Redesigning a minibinder against a UPF0102 protein

Our target is UPF0102 protein HY845_03600 from Candidatus Berkelbacteria: MTKVRKSLGRVGETLAAKLLQKKGHQILALNLRSKLGEIDILSKEGRTIVVTEVKTKTSDFFGAAIEMITPVKQRKLVLLTHHLQAQYKTNNVRIDVVAVDNAGSEPRLTHHKGVIEYHG

We start from this 88-residue minibinder: LEDVDVERYYPGDPTSRRIFRDFVRNLRELYRAFREEVADSPNGEELVRRFERAYERFVEGVLRPARRGEPTDDPFLFAYRELFRLLQ

The predicted pose of the binder on its target:
């Protein structure tokens, strides 16, 4: 089951990328690795660079979208936004979550825009 | 599983083609893992056939809407649902 669950998770991430594409995002990268951490999906919506974390839920957790990202990961994502601002020469960087909700009888994707507040 | 020539799909749209390629690759990896997991199961052959049928429906679902430009169900989500059910 561990290999099966891992592979199913990767399928879920690709599904989230397709959702964002249907919403007009230009997908720039999938599963981007760096010293500051991994980005599940990097995309562009208009002039905004968007970092999207994909979270798969099989329970009835209904907390705020920010709670889907650990405080440690949130801190790493903020550092990543500063790097991306410099790389793409823009202040317009946003962090989103796509939740793959498996709690019901059928999977459902929910896109949460701008889930991390930061001041920098 | 039937090989899919992913390079023939989404002409002029390399991003969609890459997403499709990754999806197919991930499904084929999942098939191999699933087949190994159920190899000694009493109903393993039936479970493998169910996976194969879900894969075929996904491939056909992508091909048919792309050819006709018709609105249709999301075949990517359909494949994910079928695989989730198999893990129950």
């Amino acid at each position: 089951m561990t290999k099966v669950r891992k592979s199913l998770g990767r399928v879920g991430e690709t599904l989230a990328a397709k959702l964002l594409q249907k919403k007009g995002h230009q997908i720039l990268a999938l599963n981007l690795r760096s010293k500051l951490g991994e980005i599940d999906i990097l995309s562009k919506e208009g002039r905004t660079i968007v970092v999207t974390e994909v979270k798969t839920k099989t329970s009835d957790f209904f907390g705020a979208a920010i709670e889907m990202i650990t405080p440690v990961k949130q801190r790493k994502l903020v550092l990543l936004t500063h790097h991306l601002q410099a790389q793409y020469k823009t202040n317009n960087v946003r962090i989103d979550v796509v939740a793959v909700d498996n709690a019901g009888s059928e999977p459902r994707l929910t896109h949460h825009k701008g889930v991390i507040e930061y001041h920098g | 599983l039937e090989d899919v020539d992913v390079e023939r799909y989404y002409p002029g749209d390399p991003t969609s083609r890459r997403i499709f390629r990754d999806f197919v690759r991930n499904l084929r990896e999942l098939y191999r893992a699933f087949r190994e997991e159920v190899a000694d199961s009493p109903n393993g052959e039936e479970l493998v056939r169910r996976f194969e049928r879900a894969y075929e429906r996904f491939v056909e679902g992508v091909l048919r809407p792309a050819r006709r430009g018709e609105p249709t169900d999301d075949p990517f989500l359909f494949a994910y649902r079928e695989l989730f059910r198999l893990l129950q």

The site centers on a target helix running from Lys3 to Gln21, hydrophobic at Val4, Leu8, Val11 and Leu15, and flanked by the Gln26–Leu30 strand and the Asn102–Pro107 loop. The binder meets it with helices 1 and 3. Nothing here has been assayed: every structure and every effect on binding is a model's prediction. Each mutant is built on, and compared with, the best design so far, which we call the template.

1. According to the prediction, F23D/F76L/R85H binds far worse than the template. No reliable complex emerges. Phe23 had rested on target Val11 and Thr14, and Phe76 on target Lys18, while Arg85 hardly participated. Putting a charge against valine is a plausible cause.

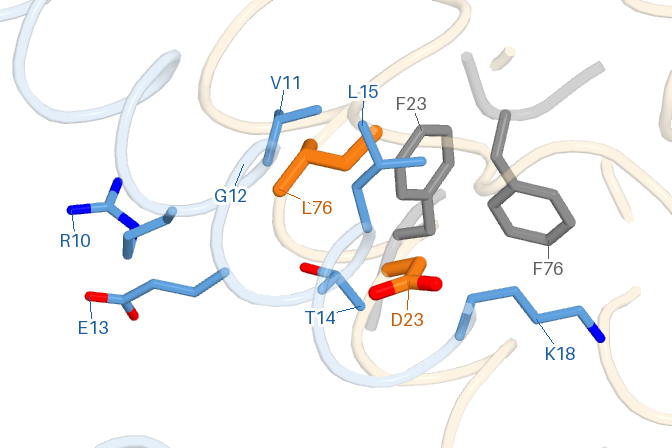
F23D/F76L, overlaid on the template's pose near target Val11, Thr14 and Lys18, with old side chains gray, new ones orange and target residues blue. Here and below, any dashes link polar atoms that lie close in one sampled model; the discussion ignores those that don't recur across predictions.

2. According to the structural model, D13I/R81F sharply decreases binding. The binder finds no convincing placement. Asp13 was peripheral, but Arg81 lay along target Glu106 and Pro107, pairing with the glutamate's charge, which phenylalanine cannot do.

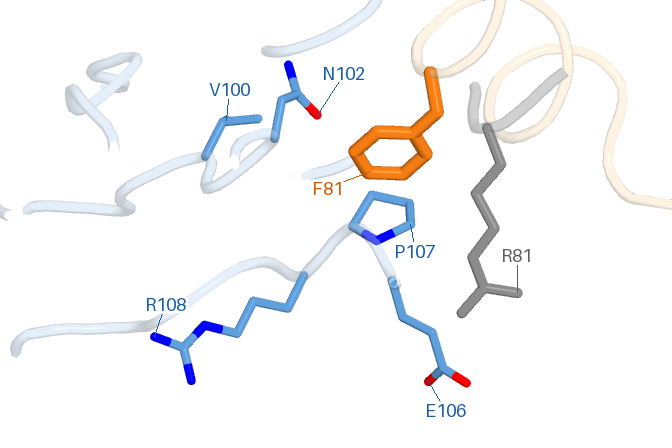
R81F beside target Glu106 and Pro107.

3. T15Q/R18M is predicted to roughly preserve affinity. Gln15 reaches target Gln26 and hydrogen-bonds to the backbone of Ile27, which threonine only grazed. Met18, replacing an unengaged arginine, settles on target Ile27 and Leu28. Losing the salt bridge from binder Asp74 to target Lys22 may offset these gains. We keep the template.

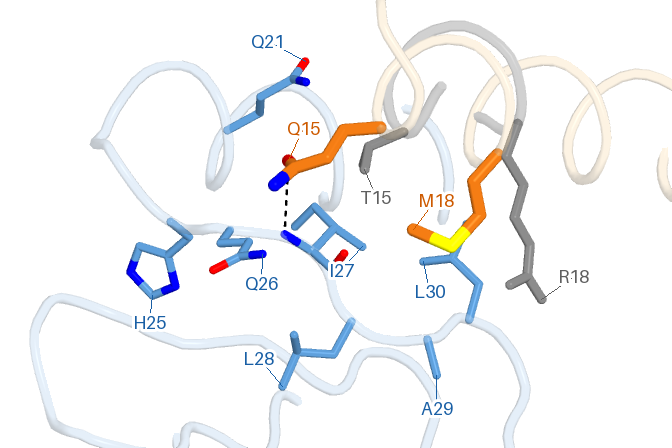
T15Q/R18M beside target Gln26, Ile27 and Leu28.

4. S16Y/R81Q is predicted to bind worse. Tyr16 trades serine's hydrogen bond to target Gln21 for packing on Lys18 and Gln21. Gln81 bonds to the backbone of target Ser105 but gives up the Glu106 salt bridge, and binder Tyr80 loses its bond to target Asn102. The lost polar pairings probably outweigh the new contacts.

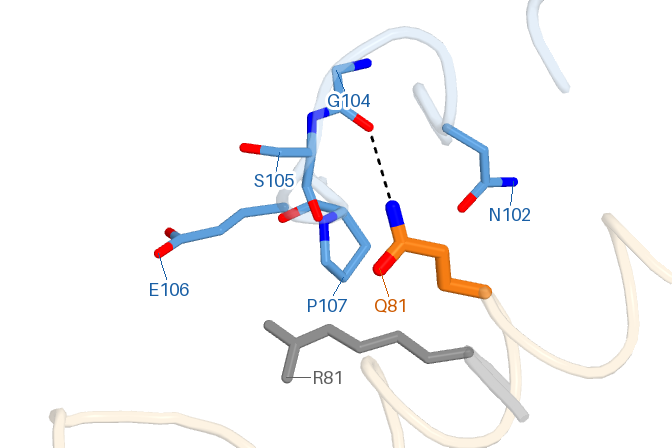
R81Q beside target Ser105, Glu106 and Pro107.

5. In the model, F76S/Y80K greatly decreases binding. The complex becomes too uncertain to read. Tyr80 had nestled among target Leu8, Val11, Gly12, Leu15, Val100 and Pro107, a hydrophobic pocket likely to reject lysine's charge. Serine also removes the ring that lay on target Lys18.

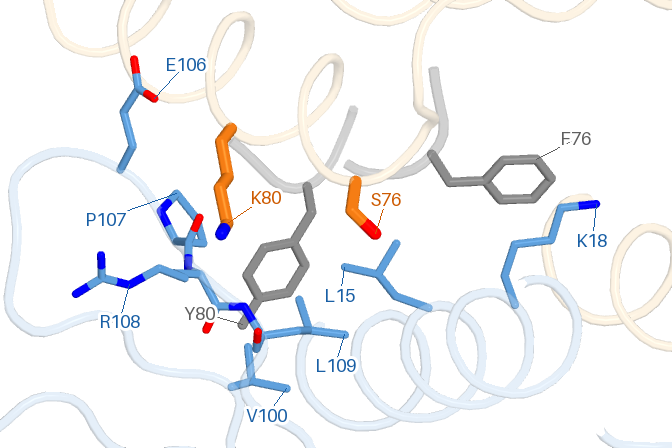
F76S/Y80K, overlaid on the template's pose near target Leu15, Lys18, Val100 and Pro107.

6. D22Q/E37Q is predicted to enhance affinity greatly. Gln22 lies against target Thr14 and Leu30, which aspartate only brushed. Gln37 stays on target Val4 but drops glutamate's bond to the Met1 backbone. Binder Arg18 now bonds to the backbone of target Ile27. Neutral amides may sit more comfortably than acids beside these nonpolar groups. This becomes the template.

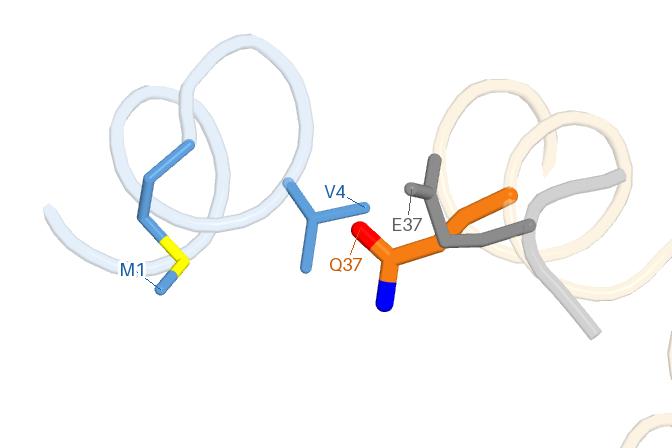
E37Q beside target Met1 and Val4.

7. According to the prediction, D73N/F76L binds worse than the template. Asn73 only skims target Lys18, and Leu76 shifts from that lysine to target Leu15, which binder Leu77 releases. Arg18's backbone bond disappears too. Perhaps the aromatic ring covers the lysine's hydrocarbon stem better than leucine does.

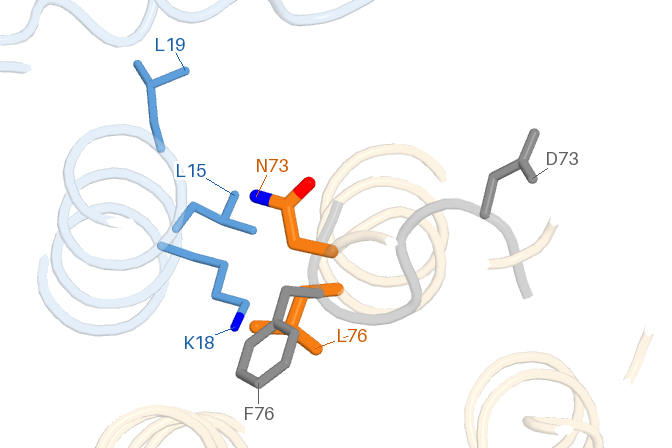
D73N/F76L beside target Leu15 and Lys18.

8. According to the structural model, T15Q/D73A increases binding. Gln15 retains threonine's contact with target Ile27, extends to Gln26 and hydrogen-bonds to Gln21. Binder Ser16 gains a bond to target Lys18. Position 73 has no lasting contact either way. Since T15Q brought no net gain in mutant 3, its partner or background may matter. We carry both replacements forward.

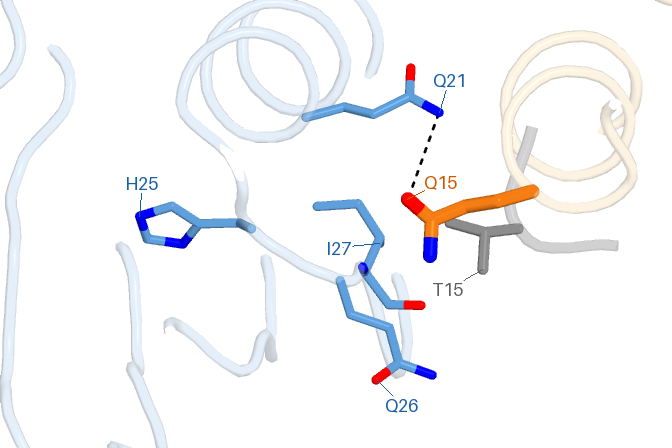
T15Q beside target Gln21, Gln26 and Ile27.

9. F23D/L83W is predicted to reduce affinity severely. Asp23 hydrogen-bonds to target Thr14 and pairs with Lys18, while Trp83 reaches target Val4. But binder positions 23, 26 and 27 all let go of target Val11. As in mutant 1, aspartate seems ill-suited here, and its new bonds apparently cannot repay the lost hydrophobic cover.

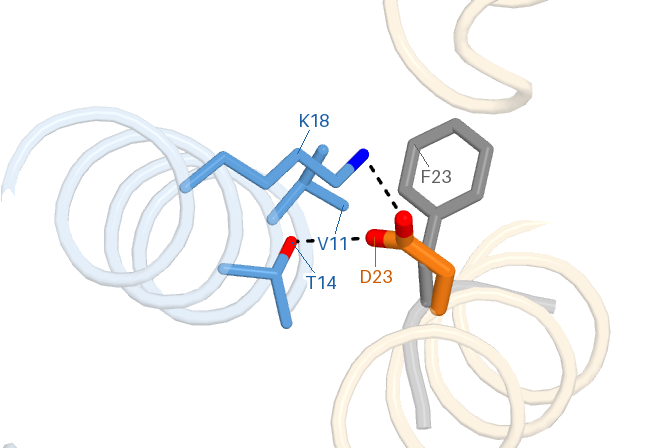
F23D beside target Val11, Thr14 and Lys18.

10. N26S/L87V is predicted to bind about as well as the template. Ser26 still touches target Arg10 and Val11, without asparagine's bond to the Arg10 backbone. The shorter Val87 keeps target Val4 but loses Leu8. Both trims seem tolerable, and the template stands.

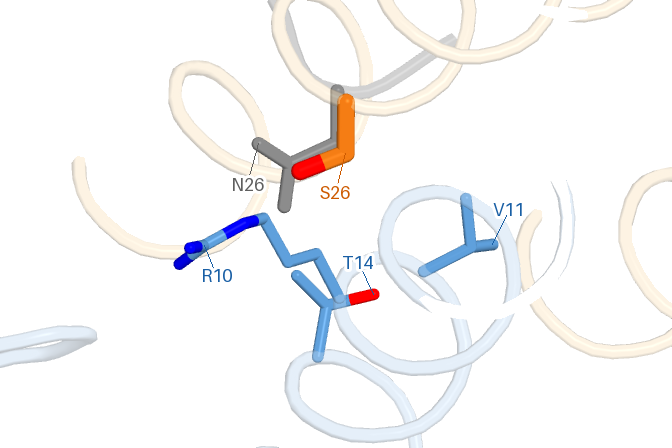
N26S beside target Arg10 and Val11.

11. In the model, F23M/N26Y/L77R increases binding. Met23 keeps only target Thr14, while Tyr26 gives up a backbone bond and spreads across target Arg10, Val11 and Thr14, plausibly taking over phenylalanine's covering role. Arg77 leaves target Leu15 and hydrogen-bonds to the Pro107 backbone. We cannot divide the credit, and all three enter the template.

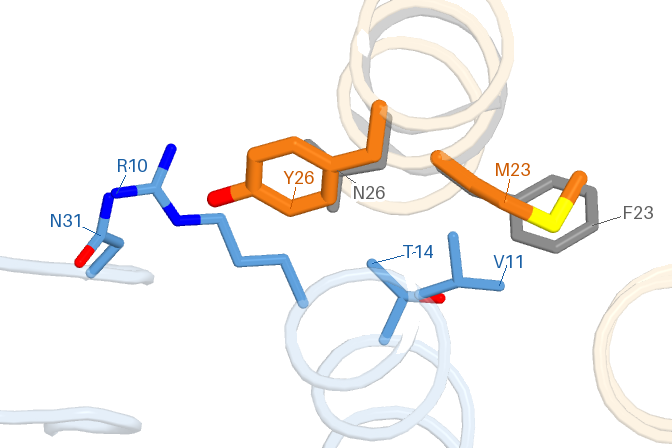
F23M/N26Y beside target Arg10, Val11 and Thr14.

12. R18K/F34L/Y80I is predicted to reduce affinity greatly. Lys18 loses arginine's backbone bonds to target Ile27 and Leu28, although Leu34 gains a hold on target Val4. Ile80 no longer reaches target Leu8, Val100 or Asn102. Being hydrophobic is probably not enough in this pocket without tyrosine's length and hydroxyl.

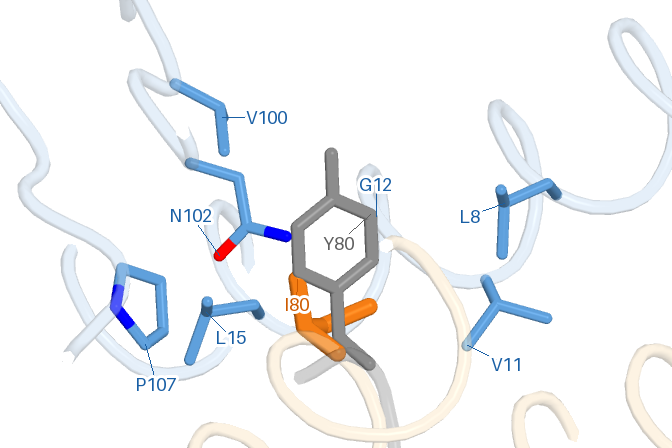
Y80I among target Leu8, Val11, Leu15, Val100 and Asn102.

13. According to the prediction, I19L/Y26N binds far worse than the template. Leu19 slides from target Thr14 and Leu30 toward Gln21 and Ile27. Asn26 hydrogen-bonds to target Thr14 and the Arg10 backbone but leaves Val11. Asparagine served earlier alongside Phe23, so it may be inadequate beside methionine, or the shift at position 19 may be responsible.

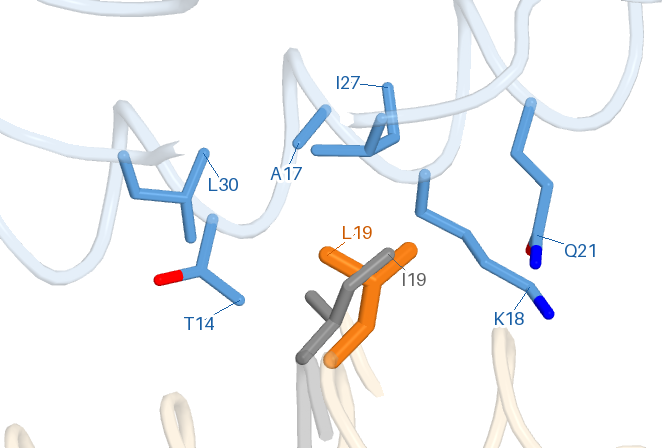
I19L among target Thr14, Gln21, Ile27 and Leu30.

14. According to the structural model, E36R/F76Y/Y80A sharply decreases binding. Arg36 turns a salt bridge with target Lys3 into a meeting of positive charges, and Tyr76 loses target Thr14. Ala80 touches only target Leu15, largely vacating the pocket. Both repulsion and lost packing probably contribute.

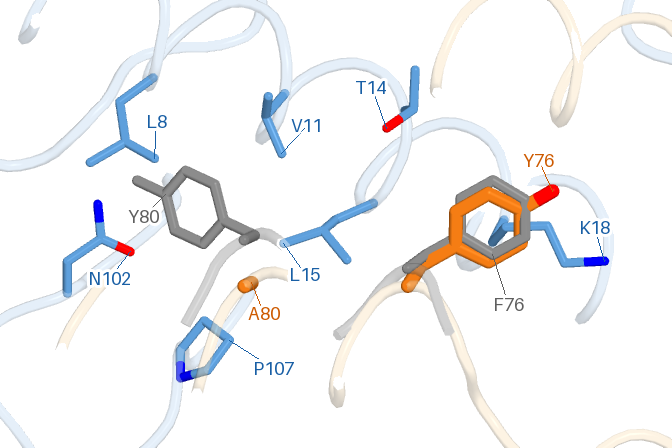
F76Y/Y80A near target Thr14, Leu15, Lys18 and Asn102.

15. R18K/Y26F is predicted to reduce affinity. This time Lys18 keeps the backbone bonds to target Ile27 and Leu28. Phe26 stays on target Arg10 and Thr14 but exchanges Val11 for Asn31. Uncovering the valine may be the cost, though these modest changes do not settle it.

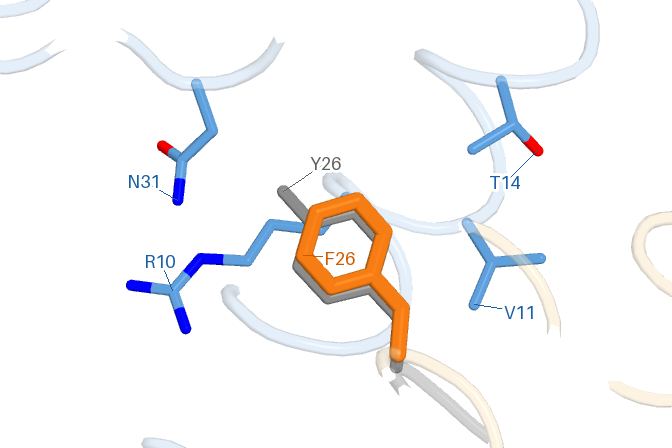
Y26F beside target Arg10, Val11, Thr14 and Asn31.

16. F34H/L87K is predicted to bind worse. His34, like phenylalanine, scarcely meets target Val4. Lys87 keeps target Leu8 but abandons Val4 and brings its charge near Arg5. Since valine was tolerated here in mutant 10, charge is the likelier problem.

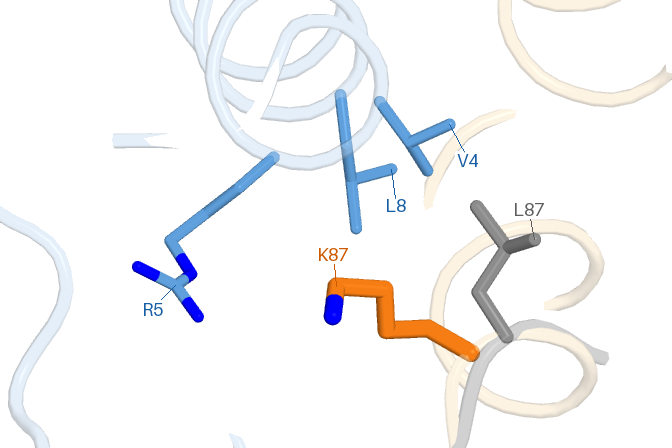
L87K beside target Val4, Arg5 and Leu8.

17. In the model, M23T/Y26W/E36W greatly decreases binding. With no trustworthy complex, we can only speculate. Threonine shortens the side chain that lay on target Thr14, tryptophan may be too bulky over target Arg10 and Val11, and Trp36 cannot pair with target Lys3.

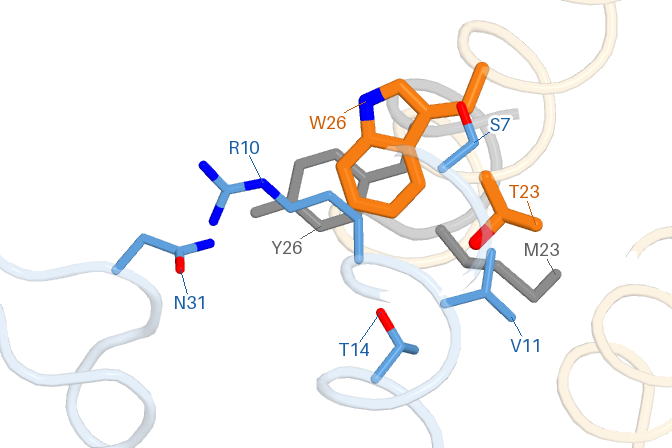
M23T/Y26W near target Arg10, Val11 and Thr14.

The best design overall is mutant 11, which carries T15Q/D22Q/F23M/N26Y/E37Q/D73A/L77R. Its modelled interface is well defined, and it is predicted to bind far better than the starting design.

Here is its sequence: LEDVDVERYYPGDPQSRRIFRQMVRYLRELYRAFREQVADSPNGEELVRRFERAYERFVEGVLRPARRGEPTADPFRFAYRELFRLLQ

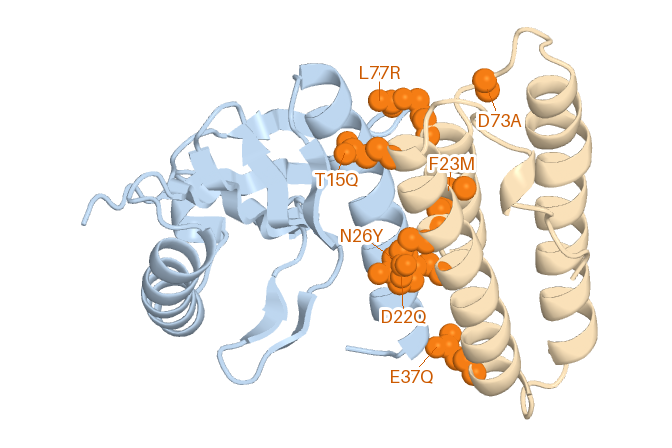
The final complex, with the target pale blue, the binder pale orange and side chains that differ from the start as orange spheres.

So what does this target want? Replacements always came in groups, so our assignments are inferences. The predictions favor hydrophobic cover along the target helix: Tyr80 filling the pocket and bonding to target Asn102, an aromatic at 23 or 26 over target Val11, Ile19 and Phe76 around target Thr14 and Lys18, and an aliphatic residue at 87 by target Val4.

Around that core, they favor glutamines at binder positions 15, 22 and 37, Ser16 bonding to target Gln21, and Arg18 and Arg77 reaching exposed target backbone. Charges do best with opposite partners, binder Glu36 with target Lys3 and binder Arg81 with target Glu106, although the bridge to target Lys22 appears dispensable.

They disfavor aspartate at 23, a smaller or charged residue at 80, and positive charges facing target Lys3 or Arg5. Above all, they caution against buying a new polar bond at the price of the hydrophobic core.